A tryptophan on a helix of the target was the most distinctive residue of this binding site, which also took in a phenylalanine, leucines and several polar side chains. The target was a WD-40 repeat-containing protein from Richelia sinica, possibly just one domain of it, and the binder was a 117-residue nanobody.

Target sequence: MYENTGFFMTTYSATSDWQVNNSLSLHRLERAIAVAGQEFSLILACCNSIPKQQQITTLLTTSSTLDIQAVNLSPETTTLYTTINDLLGQTQPAALIINGLEAVVEINQLLLSTNFIRNEFPKRFHCPIVLWVNDEILTKLVWLAPDLKNWAATTIRFELPAIQPVCLGT

Starting nanobody: QVQLQESGGGLVQPGGSLRLSCAASGSITSNVVWGWYRQAPGKQREPVAISITPSNLIYAEPVKGRFTISRDNAQNKVYLQMNSLKPEDTAVYYCWLLDLGRKTQSWGQGTQVTVSS

The two are predicted to dock like this:
Amino acid sequence: MYENTGFFMTTYSATSDWQVNNSLSLHRLERAIAVAGQEFSLILACCNSIPKQQQITTLLTTSSTLDIQAVNLSPETTTLYTTINDLLGQTQPAALIINGLEAVVEINQLLLSTNFIRNEFPKRFHCPIVLWVNDEILTKLVWLAPDLKNWAATTIRFELPAIQPVCLGT
Amino acid sequence: QVQLQESGGGLVQPGGSLRLSCAASGSITSNVVWGWYRQAPGKQREPVAISITPSNLIYAEPVKGRFTISRDNAQNKVYLQMNSLKPEDTAVYYCWLLDLGRKTQSWGQGTQVTVSS
């Protein structure tokens, strides 16, 4: 807790801060999906844990009344638009959640191609697209796909508890 | 600093062809992306063609089948072969280079292409 009037200042633990942040971030993500109104939008969700990304994705796809579909990219993916379009066929979900960017072998090519053809997304998809990223991918978006990155109003960040040495060593 | 120099623009009649060239001067790595963009008067600059690798080539829909991007890595050059030109292809064409090894990008100053009878 912070001191009032400067006589006393304390902070609560980093574990407490990350739990509060993630509850707020989940609410923001749920709201962004719920209010999209069948219009294309890009939502960047950042989490450095694939299991946590999957946990949140499962929560959204199973607990929502909306048709939320998840897409898991294969390592061989080179084009985001074509991959999503082929998987959906003629369907139009209420939202899409994209996982697996971290596993893409040619991530630079995928990001460059996506940025180049970005204007095709609102023509085909009339729903929010949530793109899961980690810090490395987010950095690559800034310089390889800046125009695509600019479509996202903000990045919704999910944090992890402080990492114990045993977890880093495995 | 890398500098890009375009050449090959000019006036051509509808149905004609032009070949644009762009050369990089200065130090670049072997891991580069080349591109061509264009800007018509009163319009925003738009993508035309990108060479992500020598074999991974992407074209904007209005130019597919008519334009071909290629590169010469040994000479640090990129080309745009423009066939079956139409009046709507009239624009200033810009060369673009993204050096993935240096994490830098560069733009040429542009070359005018005019398609008119």

All structures and outcomes here came from calculation, and none from experiment. Residues were numbered sequentially along each chain, not by an antibody scheme.

In the starting model, the binder's CDR3 residues L98, L100 and K103 lay against that tryptophan, target W143. Framework P47 and CDR2 residues I50 and I58 met target F116, while I52 and N56 reached toward target Q109. This design served as the first lead, and each candidate was built from the current lead and compared with it.

## Candidate 1: I52N

The binder's I52, in CDR2, rested against target Q109, L112 and S113. With asparagine in its place, computed binding fell sharply. The variant could not be placed reliably on the target. A polar amide was probably a poor substitute for a branched hydrocarbon beside L112.

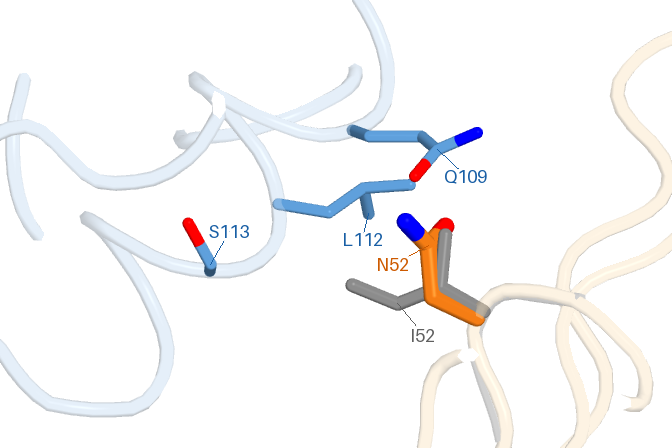
I52N laid onto the earlier design's pose near target Q109, L112 and S113, with the old side chain gray, the new one orange and target residues blue. Each close-up shows one of several predicted models, with close polar atoms joined by dashes; the text counts only contacts that most of the models share.

## Candidate 2: V33T and K103D

V33 in CDR1 only grazed target L112, and K103 in CDR3 leaned on target W143. Changing them to threonine and aspartate brought a large predicted loss. No dependable binding geometry emerged. Aspartate lacks lysine's reach and reverses its charge, which may have mattered beside an electron-rich ring, but the two edits could not be separated.

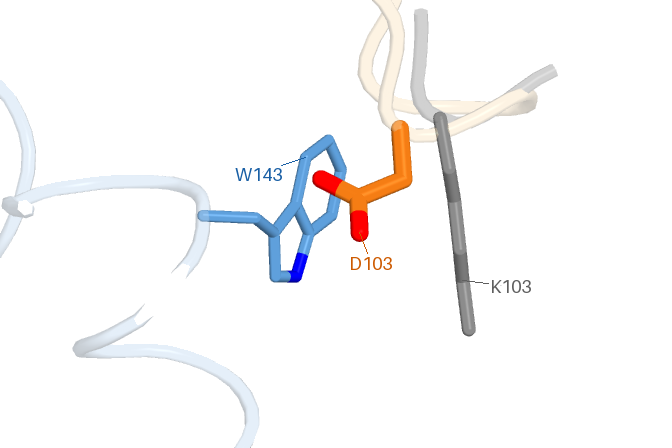
K103D superimposed on the earlier design's pose, with target W143.

## Candidate 3: K103M

Here the lysine against target W143 alone was replaced, by methionine. The candidate was expected to be a much weaker binder, and its position on the target was uncertain. Methionine keeps a long, flexible chain but has no charge, so lysine's amine may have contributed, perhaps through attraction to the face of the indole.

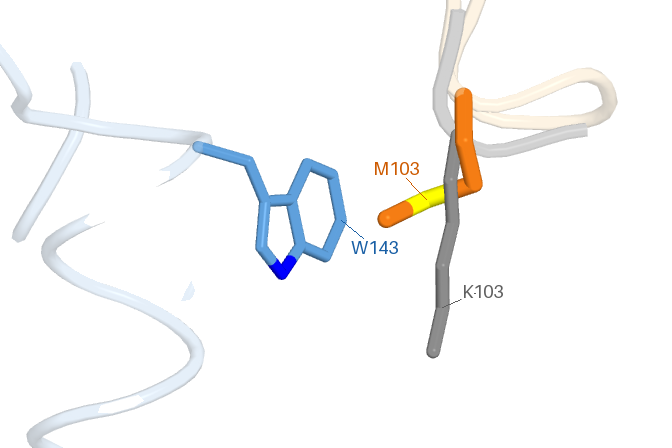
Close-up of K103M beside target W143.

## Candidate 4: L98Y

L98, another CDR3 residue in contact with target W143, became tyrosine. Computed binding went down steeply, and the model settled on no trustworthy arrangement. The larger, rigid ring may not have fitted the space that leucine filled.

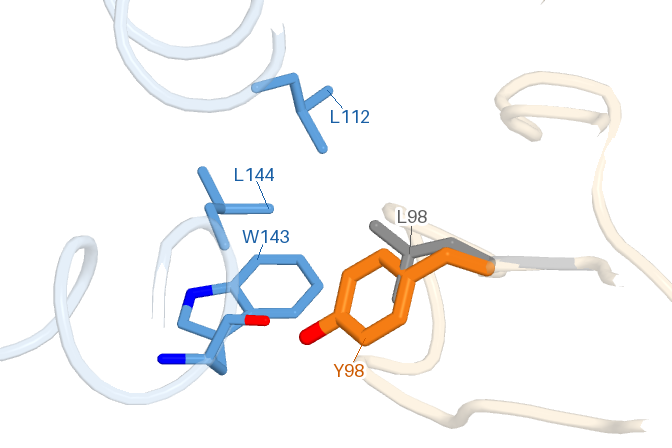
L98Y overlaid on the earlier design's pose, with target L112, W143 and L144.

## Candidate 5: L100Y

The same substitution was made at the binder's L100, which also lay against target W143. The result was a predicted loss. With the docking uncertain, no new contacts could be assigned, although a flat phenol plausibly matched this surface less well than a branched aliphatic group.

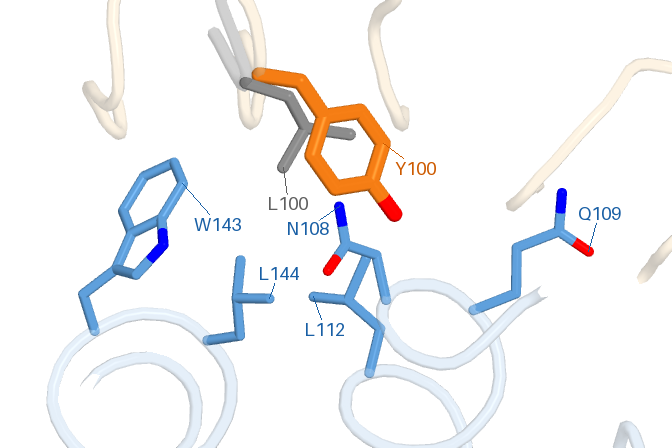
L100Y among target N108, Q109, L112, W143 and L144.

## Candidate 6: L100A

This edit cut the same leucine, a partner of target W143, back to alanine. Computed binding dropped a long way, again without a reliable pose. A methyl group probably left too little nonpolar surface against the tryptophan. Taken with the tyrosine result, this suggested a need for leucine's particular size and shape.

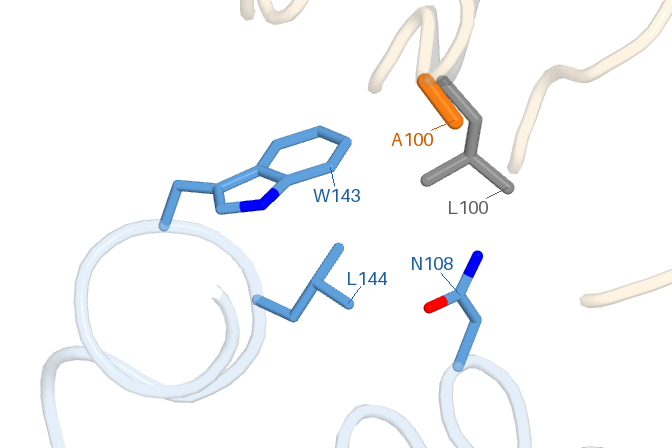
L100A placed on the earlier design's pose, near target N108, W143 and L144.

## Candidate 7: Q105W

Q105 in CDR3 had no lasting contact with the target and was exchanged for tryptophan. Computed binding went up, and the candidate became the current lead. W105 formed a hydrogen bond to the backbone of target W143, presumably from its indole NH to the carbonyl. The edit seemed to add an anchor while leaving the existing packing intact.

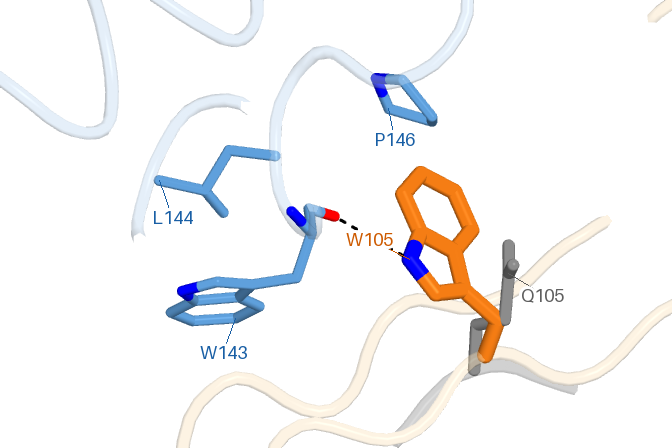
Q105W next to target W143, L144 and P146.

## Candidate 8: I52L and K103R

Two conservative edits came together, at I52, which touched target Q109, L112 and S113, and at K103, which touched target W143. The pair was expected to make a weaker binder than the current lead.

L52 kept L112 but lost Q109 and S113, while R103 still lay on W143. The binder's L98 and W105 picked up contact with L112, evidently without making up the difference. Isoleucine's branching may have suited the helix better, though the arginine could also have been responsible.

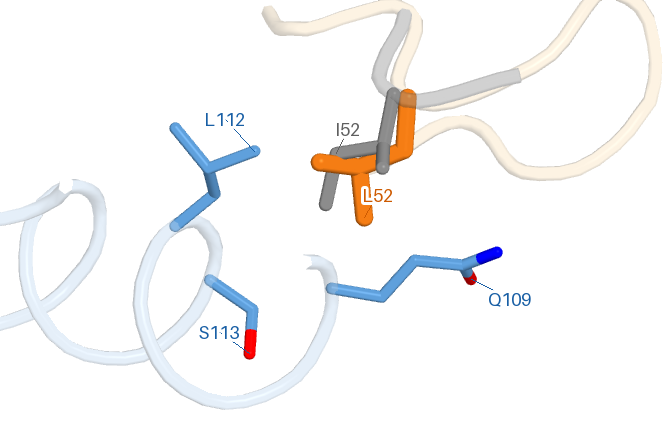
I52L facing target Q109, L112 and S113.

## Candidate 9: I58Q

I58 in CDR2 sat against target S113 and F116. Glutamine there gave a predicted gain, and this candidate took over as the current lead, with W105 retained. Q58 kept both packing partners and added a hydrogen bond to S113. It likely suited this mixed surface because its methylenes could lie against the phenylalanine while its amide paired with the serine.

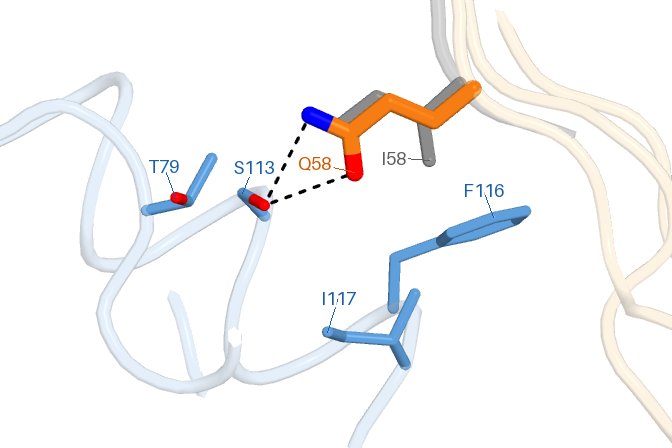
I58Q with target T79, S113, F116 and I117.

## Candidate 10: Y59F and L100W

Y59 in CDR2, which just brushed target F116, lost its hydroxyl, and L100, against target W143, became tryptophan. Computed binding fell far below that of the current lead.

F59 remained marginal, whereas W100 spread over target N108, L112, W143 and L144. The binder's L98 and W105 gained contact with L112, and W105 also packed against W143, but I52 lost L112. The bulky ring may have shifted the interface, in keeping with the other replacements of L100, although it was not tested alone. Touching more of the target did not improve the prediction.

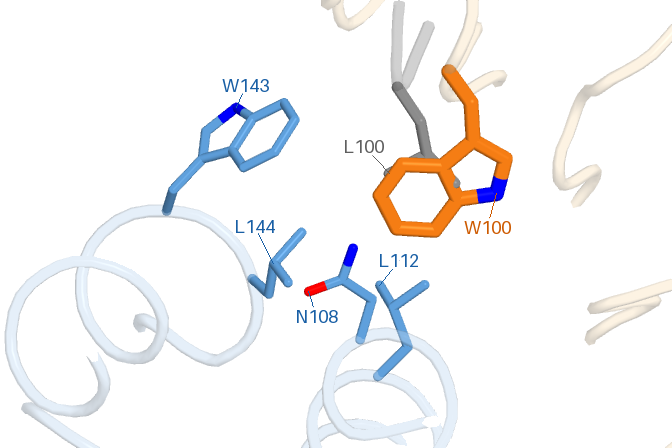
L100W amid target N108, L112, W143 and L144.

## Candidate 11: I50M

The CDR2 residue I50, which packed against target F116, was changed to methionine. A large predicted loss followed, and no convincing complex was obtained. Both side chains are hydrophobic, so isoleucine's compact, branched shape was probably what counted.

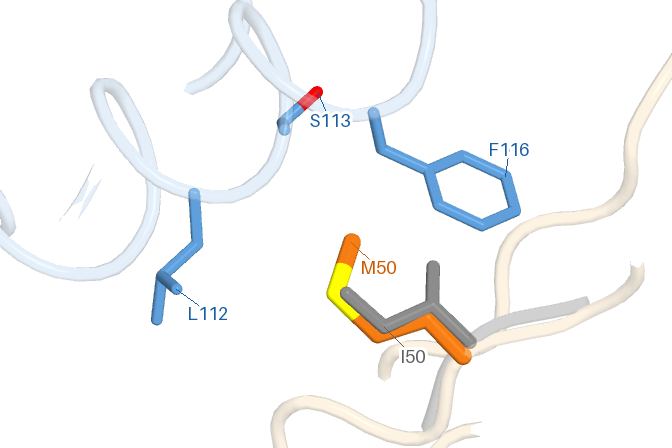
I50M near target L112, S113 and F116.

## Candidate 12: I52P

Proline replaced the isoleucine that spanned target Q109, L112 and S113. This variant was expected to bind far more weakly, and its placement was unreliable. Proline has less reach, lacks a backbone NH and may have distorted CDR2. Like the earlier edits at 52, it pointed to a close fit between isoleucine and the helix.

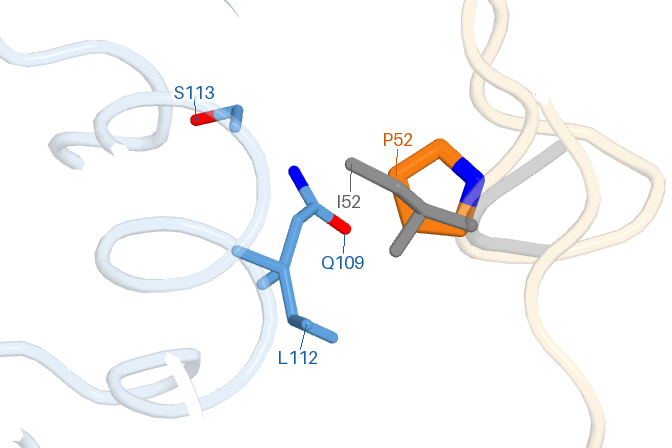
I52P alongside target Q109, L112 and S113.

## Candidate 13: N56F and W105R

N56 in CDR2 was hydrogen-bonded to target Q109, and W105 to the backbone of target W143. With phenylalanine and arginine in these places, computed binding rose. Both edits joined Q58 in the current lead.

F56 gave up the hydrogen bond but packed against Q109 and S113 and reached T78 and T79 in a target loop. R105 preserved the backbone bond, as its guanidinium can donate hydrogen bonds much as an indole can. The broader packing at 56 was a plausible source of the gain, but neither edit was isolated.

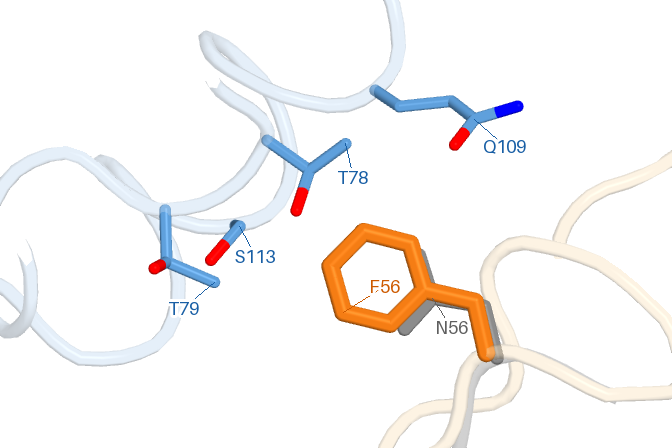
N56F with target T78, T79, Q109 and S113.

## Candidate 14: T53Q and D99G

T53 in CDR2 made only glancing contact with target Q109, and D99 in CDR3 had no persistent target partner. Glutamine and glycine at these positions produced a predicted loss. Q53 formed a hydrogen bond to Q109 and G99 stayed out of contact, so the contacts did not explain the result. Glycine might have loosened the loop between L98 and L100.

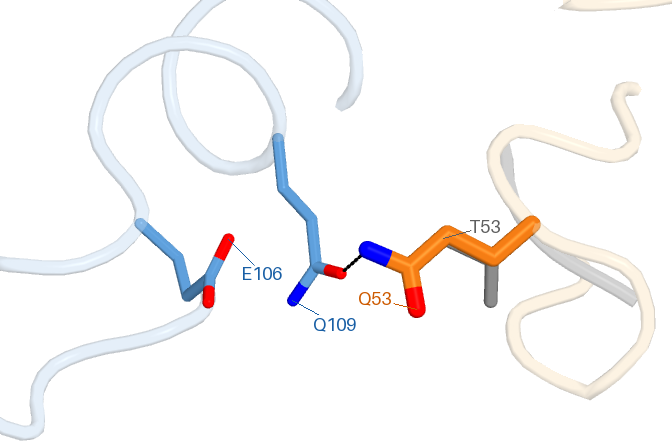
T53Q beside target E106 and Q109.

## Candidate 15: Y59L

Y59, at the fringe of target F116, was replaced by leucine. Computed binding was essentially unchanged, and the current lead was kept. L59 touched F116 just as lightly, suggesting that the aromatic ring added little. That also made L100W the likelier cause of the loss in candidate 10.

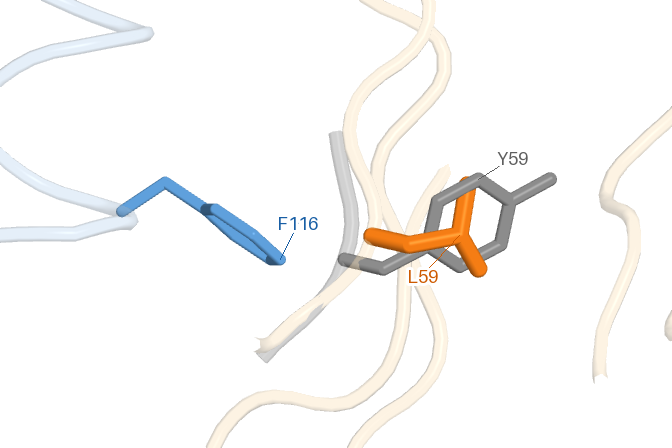
Y59L and target F116.

## Candidate 16: T104S

T104 in CDR3, which had no steady hold on the target, was shortened to serine. Predicted binding stayed about level, and the edit was not carried forward. S104 was equally uninvolved, so the missing methyl group probably had no role at the interface.

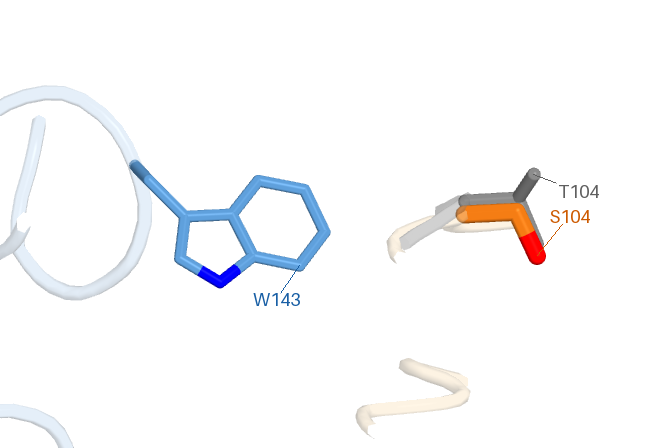
T104S in the vicinity of target W143.

## The final design

The best design overall was candidate 13, which differed from the start by N56F, I58Q and Q105R. It was expected to be a much stronger binder than the starting nanobody, and its interface was modelled with confidence.

Final sequence: QVQLQESGGGLVQPGGSLRLSCAASGSITSNVVWGWYRQAPGKQREPVAISITPSFLQYAEPVKGRFTISRDNAQNKVYLQMNSLKPEDTAVYYCWLLDLGRKTRSWGQGTQVTVSS

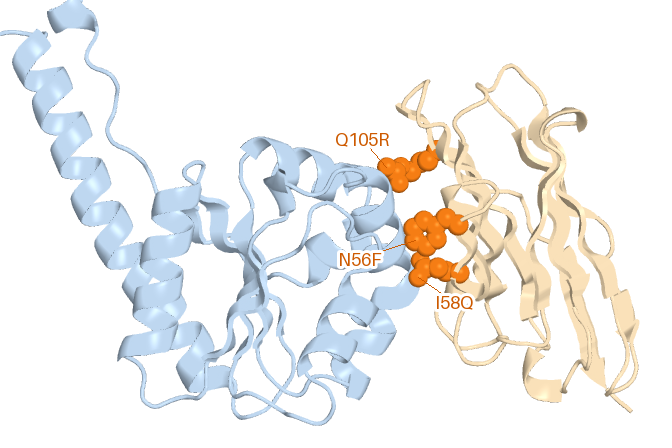
The whole final complex, with the target pale blue, the binder pale orange and the side chains that differ from the start as orange spheres.

## What this target wanted

Around target W143, the predictions favored leucines at binder positions 98 and 100, lysine at 103, and a side chain at 105 able to hydrogen-bond to the backbone, such as tryptophan or arginine. Along the target helix from Q109 to F116, they favored isoleucines at 50 and 52 and glutamine at 58, which combined packing with a bond to S113. Phenylalanine at 56, tested only together with R105, extended the interface to target T78 and T79.

Positions 59 and 104 tolerated the single edits tried. Framework P47 on target F116 was never varied, nor was the binder's E61, which ended up close to the like charge of target E120.

The predictions argued against aromatic rings at 98 or 100, shrinking 100, removing the positive charge at 103, and changing the shape or polarity of the isoleucines at 50 and 52. They favored keeping this closely fitted core and adding interactions around its edge.